# Editing a nanobody against an Immunity protein 45 domain-containing protein

The target is an Immunity protein 45 domain-containing protein from Pseudomonadota.

Target sequence: MFEKVKLVDSRDACIWHGNILRARGKYPYEEFVDFMVFETLSEDRPHGLIVTSGYKAGLILVYLPKESSSLDGGVDREWVVSNWDKWIYPDCNVSDVYLIDKYEATPII

Starting nanobody, numbered sequentially rather than by an antibody scheme: QWQLVESGGGLVQAGGSLRLSCTASGFLSSVLGVGWYRQTAGNEREWVAFIRQVLPPIYADSVKGRFTISRDNAKNTVYLQMNSLKPEDTAVYYCAASKYGSRADIDYWGQGTPVTVSS

A model of the two together, with the target as the first chain:
């Protein structure tokens, strides 16, 4: 069974730390790029997106403004949808972005 | 203190090319994004191009295919290659930097370099 959840189709009001926004990449980069939501200690920039896929993994894309915050403490999903073009990545249409809850658990070695 | 200094502006015939340069006094690695904006008399500054370390450059629709932004971290410099220039490209061009990585959120501005494109 195969389910896909697009960001624009999600019923959740919030995007939480560790959630992943998967967008289509653009040549010469990988076909897909993952942005993970992380939390900061800053009141002015409480949330950020960090790349977690490919050779750019570990690099911060953007810090989000306080207006992006949900009242529940995460990132407001509607804000992200409305501000995707200016704040995040306009070369991928927000309607093509997937929301992923988390990566699989760390394998036992 | 962060400073941005533009150069390379001037007068050019339509169809011509110019390369703008912007040298930063602080390290470009200490900001998440850098870009170019332009302003004509009586209008607000408009975004032209923006580059972040983690993604390909992005461009305003009016300049796609004609303008190319690039950065040279060793020289602490950002460039705007402007080809196939049109009279509508006449403006003062500003270099800009964003600590936080959004073209909607600029922290540092240069003083501007004028570009005039004659027909």
């Amino acid at each position: 069974m195969f389910e896909k959840v697009k960001l624009v189709d999600s019923r959740d009001a919030c995007i939480w730390h560790g959630n992943i926004l998967r967008a289509r990449g653009k040549y010469p980069y990988e076909e897909f790029v993952d942005f993970m939501v992380f939390e900061t200690l800053s009141e002015d920039r409480p949330h950020g997106l960090i790349v977690t896929s490919g050779y750019k993994a570990g690099l911060i894309l953007v810090y989000l403004p306080k207006e992006s915050s949900s009242l529940d403490g995460g990132v407001d999903r509607e804000w992200v949808v409305s501000n995707w073009d200016k704040w995040i990545y306009p070369d991928c249409n927000v309607s093509d972005v997937y929301l992923i809850d988390k990566y699989e658990a760390t394998p036992i070695i | 203190q962060w400073q941005l200094v533009e150069s390379g502006g001037g007068l050019v015939q339509a169809g011509g090319s110019l390369r703008l340069s912007c040298t930063a006094s602080g390290f470009l690695s200490s900001v998440l994004g850098v870009g170019w904006y332009r302003q004509t008399a009586g209008n607000e500054r408009e975004w032209v191009a923006f580059i972040r370390q983690v993604l390909p450059p992005i461009y305003a629709d009016s300049v796609k295919g004609r303008f190319t932004i690039s950065r040279d971290n060793a020289k602490n410099t950002v460039y705007l290659q402007m080809n196939s220039l049109k009279p509508e490209d006449t403006a003062v061009y500003y270099c800009a930097a964003s600590k936080y990585g959004s073209r909607a959120d600029i922290d540092y501005w240069g003083q501007g370099t004028p570009v005039t494109v004659s027909s």

All structures and binding effects described here are computed predictions, and none has been measured.

## 1. What happens with K to L at position 99 and S to G at position 102?

These CDR3 edits are predicted to be tolerated but bring no gain, so the starting design stays. Neither residue at position 99 keeps contact with the target. Glycine gives up serine's hydrogen bond to the backbone of target K86 and only grazes W87, suggesting that the serine is dispensable in this design.

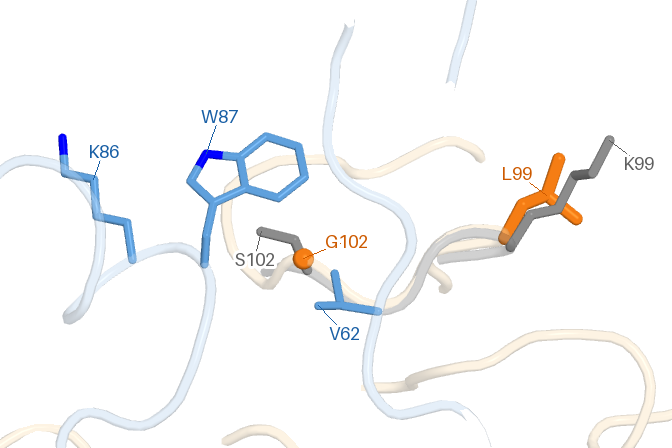
S to G at position 102 and K to L at position 99, with old side chains gray, new ones orange, and target V62, K86 and W87 blue. Only one of the repeated predictions is pictured each time, with dashes for its possible hydrogen bonds; only those that persist from model to model count as bonds in the text.

## 2. How about L to Y at position 32 and Q to Y at position 53?

This candidate is expected to be a far weaker binder. In CDR1, L32 originally rests against target I60, V62 and Y63, while Q53 in CDR2 meets target K56 and L59. The edited nanobody cannot be placed reliably, perhaps because one or both rings are too bulky.

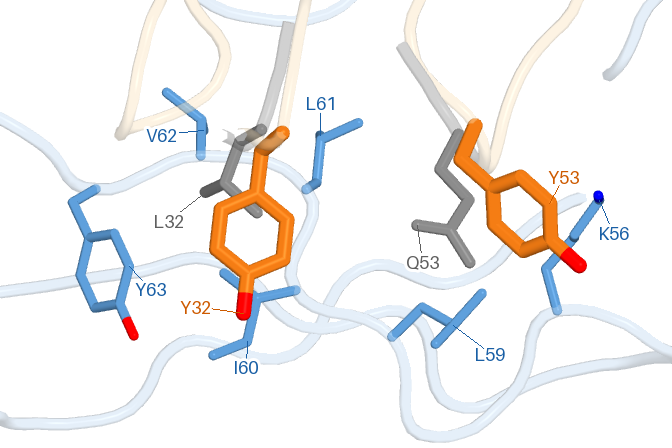
Tyrosine edits at positions 32 and 53, with target K56, L59, I60 and Y63.

## 3. What comes of R to D at position 52, V to F at position 54 and P to M at position 56?

The nanobody is predicted to bind more weakly, and its placement becomes uncertain. Before these CDR2 edits, its R52 lies against target L61 and hydrogen-bonds to the I88 backbone. Short, negative aspartate is a poor mimic, although either enlarged side chain could also be responsible.

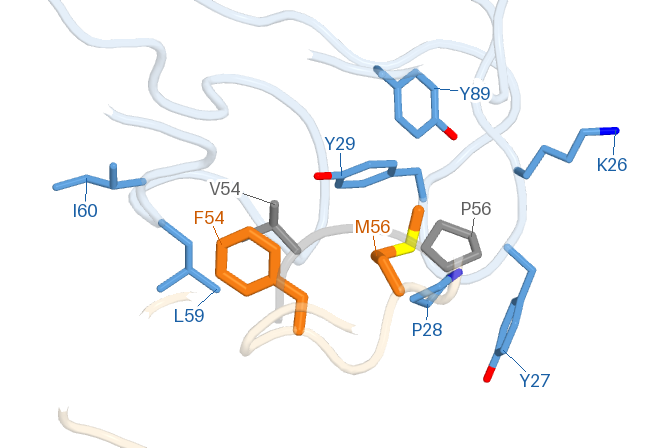
V to F at position 54 and P to M at position 56, with target K26, Y29 and L59.

## 4. What about L to G at position 55 and A to P at position 104?

The pair is predicted to be advantageous and gives the best design so far. Glycine surrenders leucine's contacts with target F35, L61 and Y89, but its CDR2 neighbors adjust: V54 reaches target Y29, P56 reaches Y89, and R52 bonds to the W87 backbone, while Q53 lets go. Proline keeps alanine's contacts with target K86 and W87. A more flexible CDR2, a stiffer CDR3 or both may explain the gain.

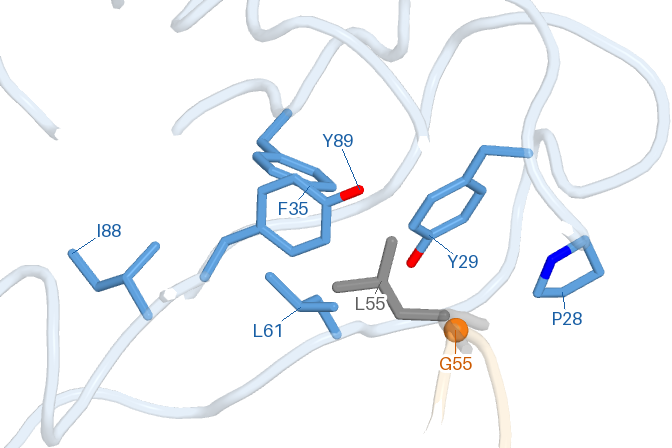
L to G at position 55, with target Y29, F35, L61 and Y89.

## 5. How do P to E at position 56 and Y to F at position 100 fare?

They are predicted to be severely damaging, leaving no dependable model of the complex. Glutamate puts a charge where proline nestled against target K26, P28, Y29 and Y89. Phenylalanine removes the hydroxyl from a ring lying against target R45 and Y63. Either edit could be costly.

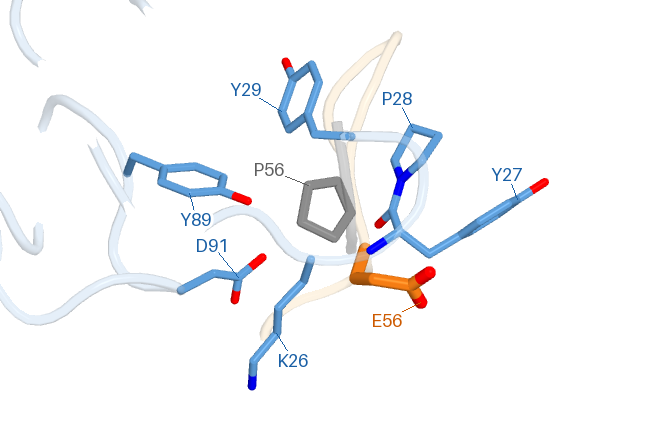
P to E at position 56, with target K26, P28, Y29 and Y89.

## 6. What follows from P to D at position 57, P to G at position 104 and D to E at position 105?

The result is expected to be a much weaker binder. Position 57 still only brushes target D91, and glutamate preserves the salt bridge to target R45. Glycine, however, loses most of proline's contact with target K86 and W87. Removing the prolines may also loosen both loops.

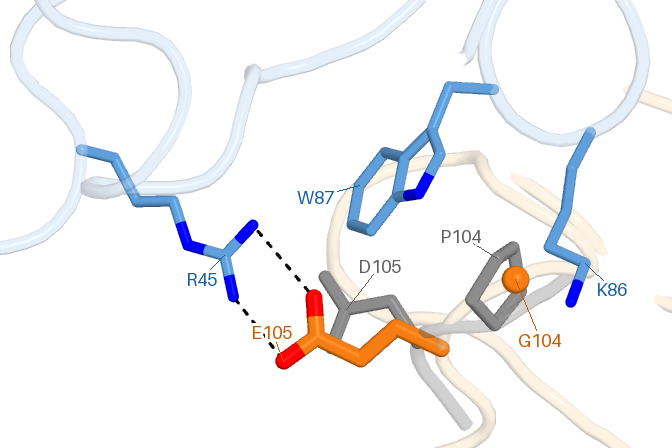
D to E at position 105 and P to G at position 104, with target R45, K86 and W87.

## 7. What about V to W at position 54, R to Q at position 103 and D to V at position 105?

This candidate is predicted to bind far more weakly and has no clear bound arrangement. The CDR3 edits remove charges that paired with target D85 and R45. Tryptophan may also be too large for valine's place among target Y29, K56, L59 and L61.

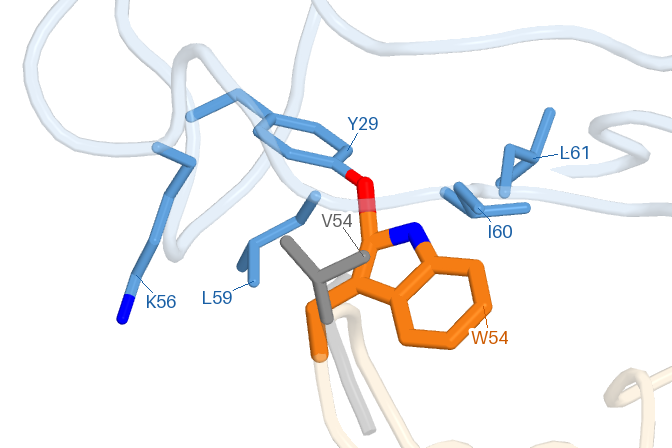
V to W at position 54, with target Y29, K56, L59 and L61.

## 8. What happens with S to G at position 102 and D to E at position 105?

Predicted binding is about the same, so the fourth candidate remains the best design so far. Glycine only skims target W87, while glutamate retains aspartate's contacts with target R45 and W87. This points toward the proline replacements as the sixth candidate's problem.

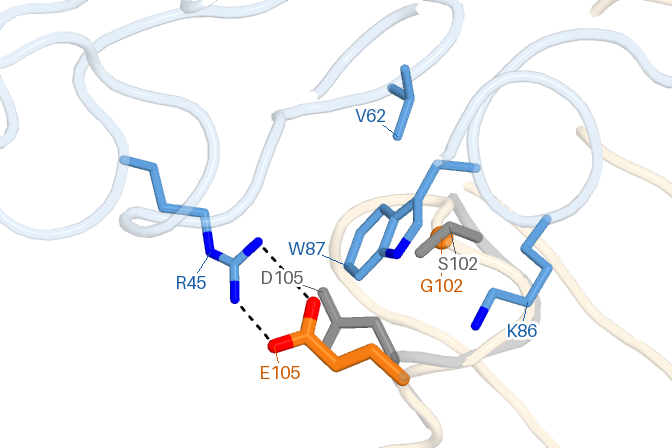
D to E at position 105 and S to G at position 102, with target R45 and W87.

## 9. How do P to Y at position 56 and P to D at position 104 fare?

Together they are predicted to be highly damaging, and no convincing complex emerges. Tyrosine may crowd target P28 and Y29, while aspartate replaces a nonpolar ring against target K86 and W87 with a charge that is costly to bury.

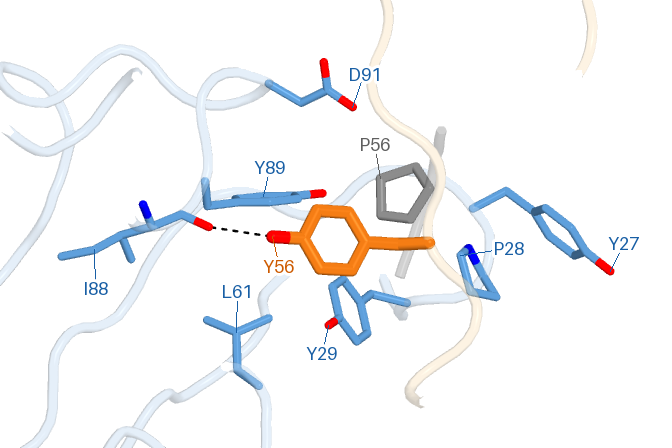
P to Y at position 56, with target P28, Y29 and Y89.

## 10. How about P to N at position 56 and I to L at position 58?

This candidate is predicted to bind more tightly and becomes the best design so far. Asparagine trades proline's packing for hydrogen bonds to target D91 and the Y27 backbone. Leucine sits against target P90, as isoleucine did. The new bonds plausibly explain the gain, though neither edit is tested alone.

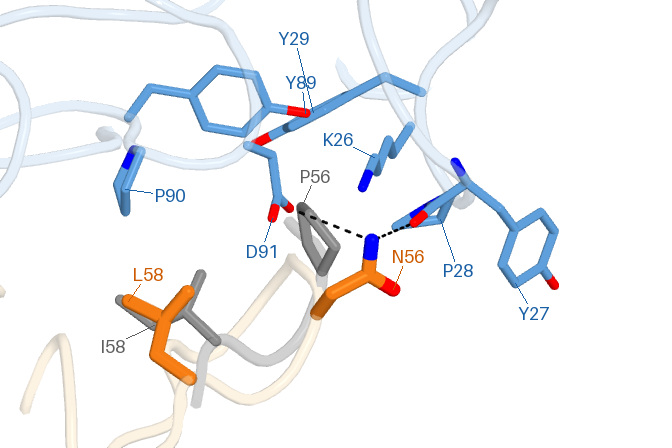
P to N at position 56 and I to L at position 58, with target Y27, P90 and D91.

## 11. What comes of R to I at position 103, D to R at position 105 and I to P at position 106?

The result is expected to be a stronger binder, and all three edits carry forward. Isoleucine loses the salt bridge to target D85 but still leans on K86. Position 105 switches salt-bridge partners from target R45 to E67 while staying against W87, and the nanobody's S102 now hydrogen-bonds to target R45. Position 106 makes no lasting contact either way, so any contribution may come through loop shape.

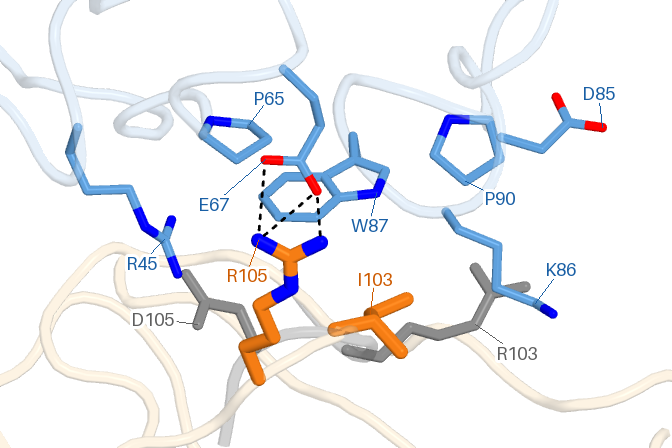
D to R at position 105 and R to I at position 103, with target R45, E67, D85 and K86.

## 12. What about R to W at position 52 and P to V at position 104?

The nanobody is predicted to bind much more weakly, with no trustworthy placement. Tryptophan probably cannot reproduce arginine's hydrogen bonds to the target backbone at W87 and I88. Valine also removes proline's backbone constraint beside target K86 and W87.

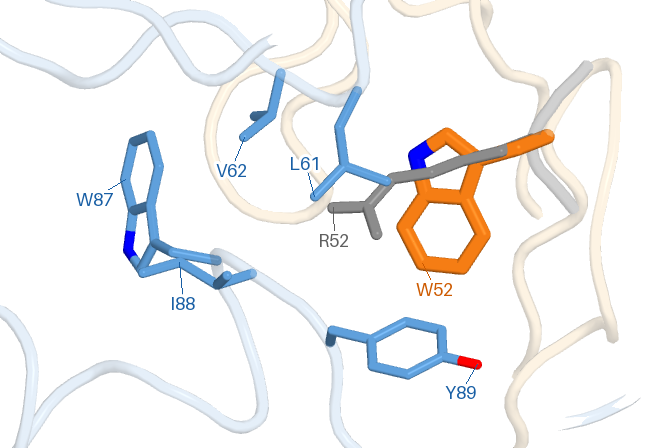
R to W at position 52, overlaid on the earlier complex, with target L61, W87 and I88.

## 13. What follows from N to R at position 56 and R to D at position 105?

This candidate is expected to be a weaker binder. Arginine forms a salt bridge with target D91 but loses asparagine's bond to the Y27 backbone. Aspartate gives up the bridge to target E67 without regaining its earlier one to R45. These losses seem to outweigh the new pairing.

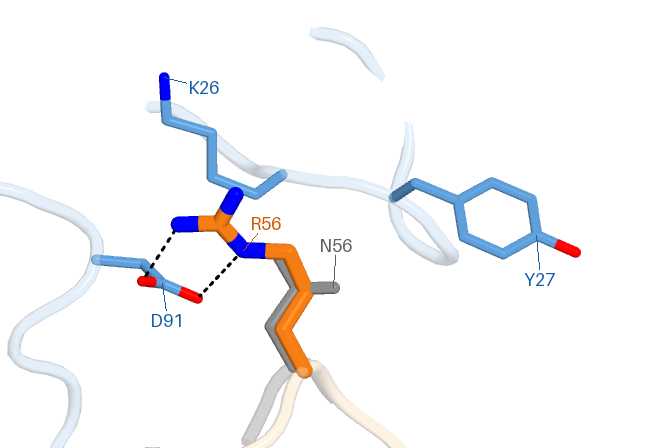
N to R at position 56, with target K26, Y27 and D91.

## 14. How do R to Y at position 52 and I to Q at position 103 fare?

They are predicted to be very damaging, and the binding geometry is unresolved. Glutamine makes the contact with target K86 more polar, while another aromatic ring replaces the nanobody's R52. Losing that arginine's bonds to the target backbone is again a likely cause.

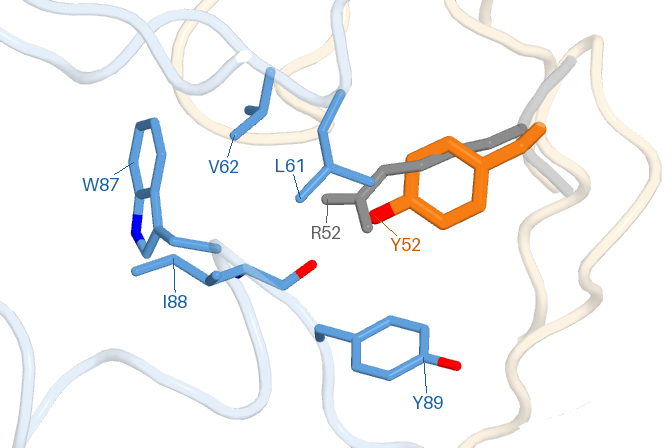
R to Y at position 52, overlaid on the earlier complex, with target L61, W87 and I88.

## 15. What happens with Y to L at position 100, G to V at position 101 and P to M at position 104?

This candidate is predicted to bind far more weakly and cannot be positioned with confidence. It loses the rings that lay against target R45 and Y63, and against K86 and W87. Valine adds bulk near target L61 and V62, possibly distorting CDR3.

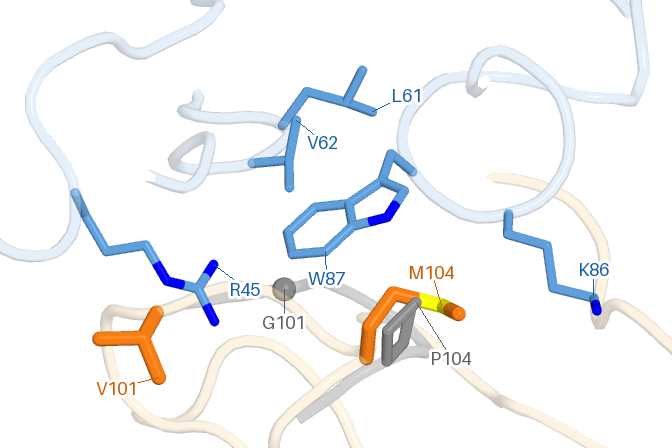
P to M at position 104 and G to V at position 101, overlaid on the earlier complex, with target V62, K86 and W87.

## 16. How about P to V at position 104 and R to A at position 105?

The pair is predicted to be severely damaging. Valine still touches target K86 and W87, but alanine loses arginine's contacts with E67 and W87. The bond from the nanobody's S102 to target R45 also disappears. The contacts implicate alanine, though proline's lost rigidity may matter too.

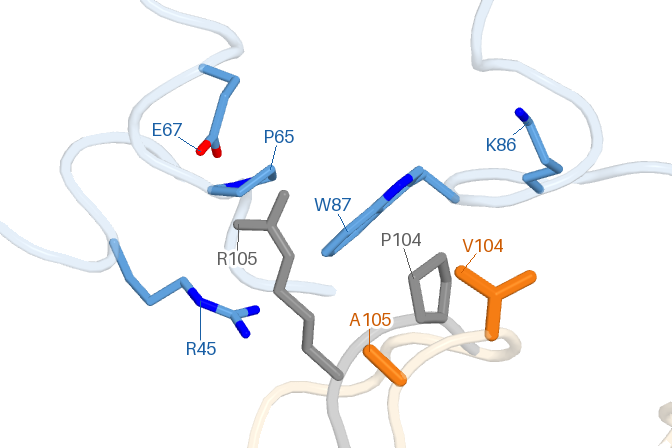
P to V at position 104 and R to A at position 105, with target E67, K86 and W87.

## 17. What comes of V to P at position 54 and S to G at position 102?

The result is expected to be a much weaker binder. Neither new residue holds contact, and the nanobody shifts: its R52 loses target L61 and W87, and its R105 loses E67. Proline is the likelier cause, since this glycine was tolerated earlier, although that was before serine bonded to target R45.

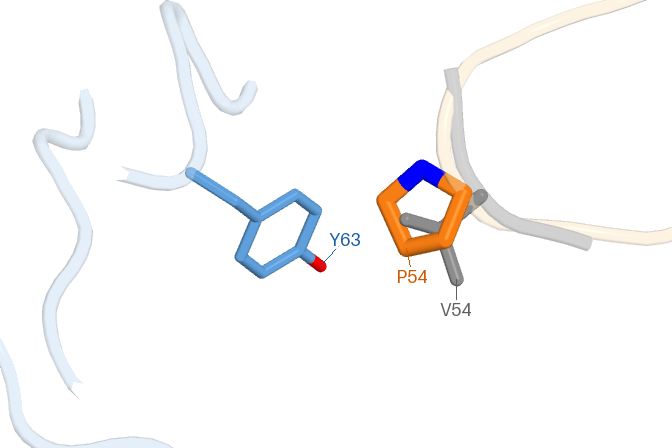
V to P at position 54, with the earlier nanobody overlaid on the new placement and target Y63 drawn.

## What the target wants

The best design overall is the eleventh candidate: QWQLVESGGGLVQAGGSLRLSCTASGFLSSVLGVGWYRQTAGNEREWVAFIRQVGNPLYADSVKGRFTISRDNAKNTVYLQMNSLKPEDTAVYYCAASKYGSIPRPDYWGQGTPVTVSS

It carries G55, N56, L58, I103, P104, R105 and P106 and is predicted to bind far more tightly than the starting nanobody, with moderate confidence in the modelled interface.

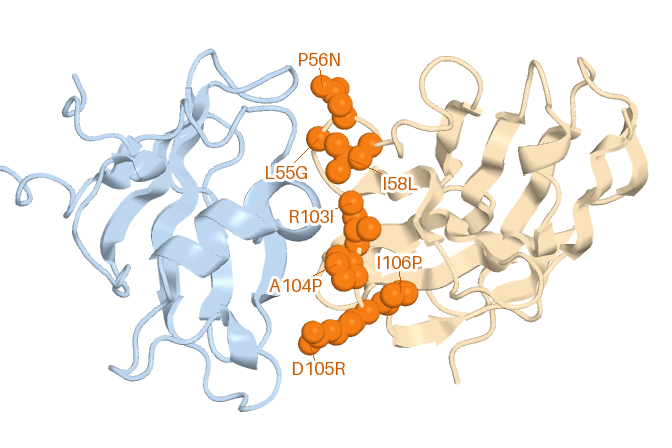
The final complex, with the target pale blue, the nanobody pale orange and side chains that differ from the start as orange spheres.

In the nanobody's CDR2, the predictions favor arginine at 52 to bond with the target backbone, compact hydrophobic valine at 54, glycine at 55, a small hydrogen-bonding side chain at 56 and an aliphatic one at 58. CDR1 adds leucine at 32 against target I60 and Y63.

In CDR3, they favor tyrosine at 100 against target Y63, serine at 102 near R45, isoleucine at 103 and proline at 104 over K86, and arginine at 105 to lie along W87 and reach E67.

The predictions argue against aromatic residues at nanobody positions 52 and 54, proline at 54, replacing P104, and small nonpolar residues at 105. Because every candidate combines edits, these preferences for individual positions remain inferences.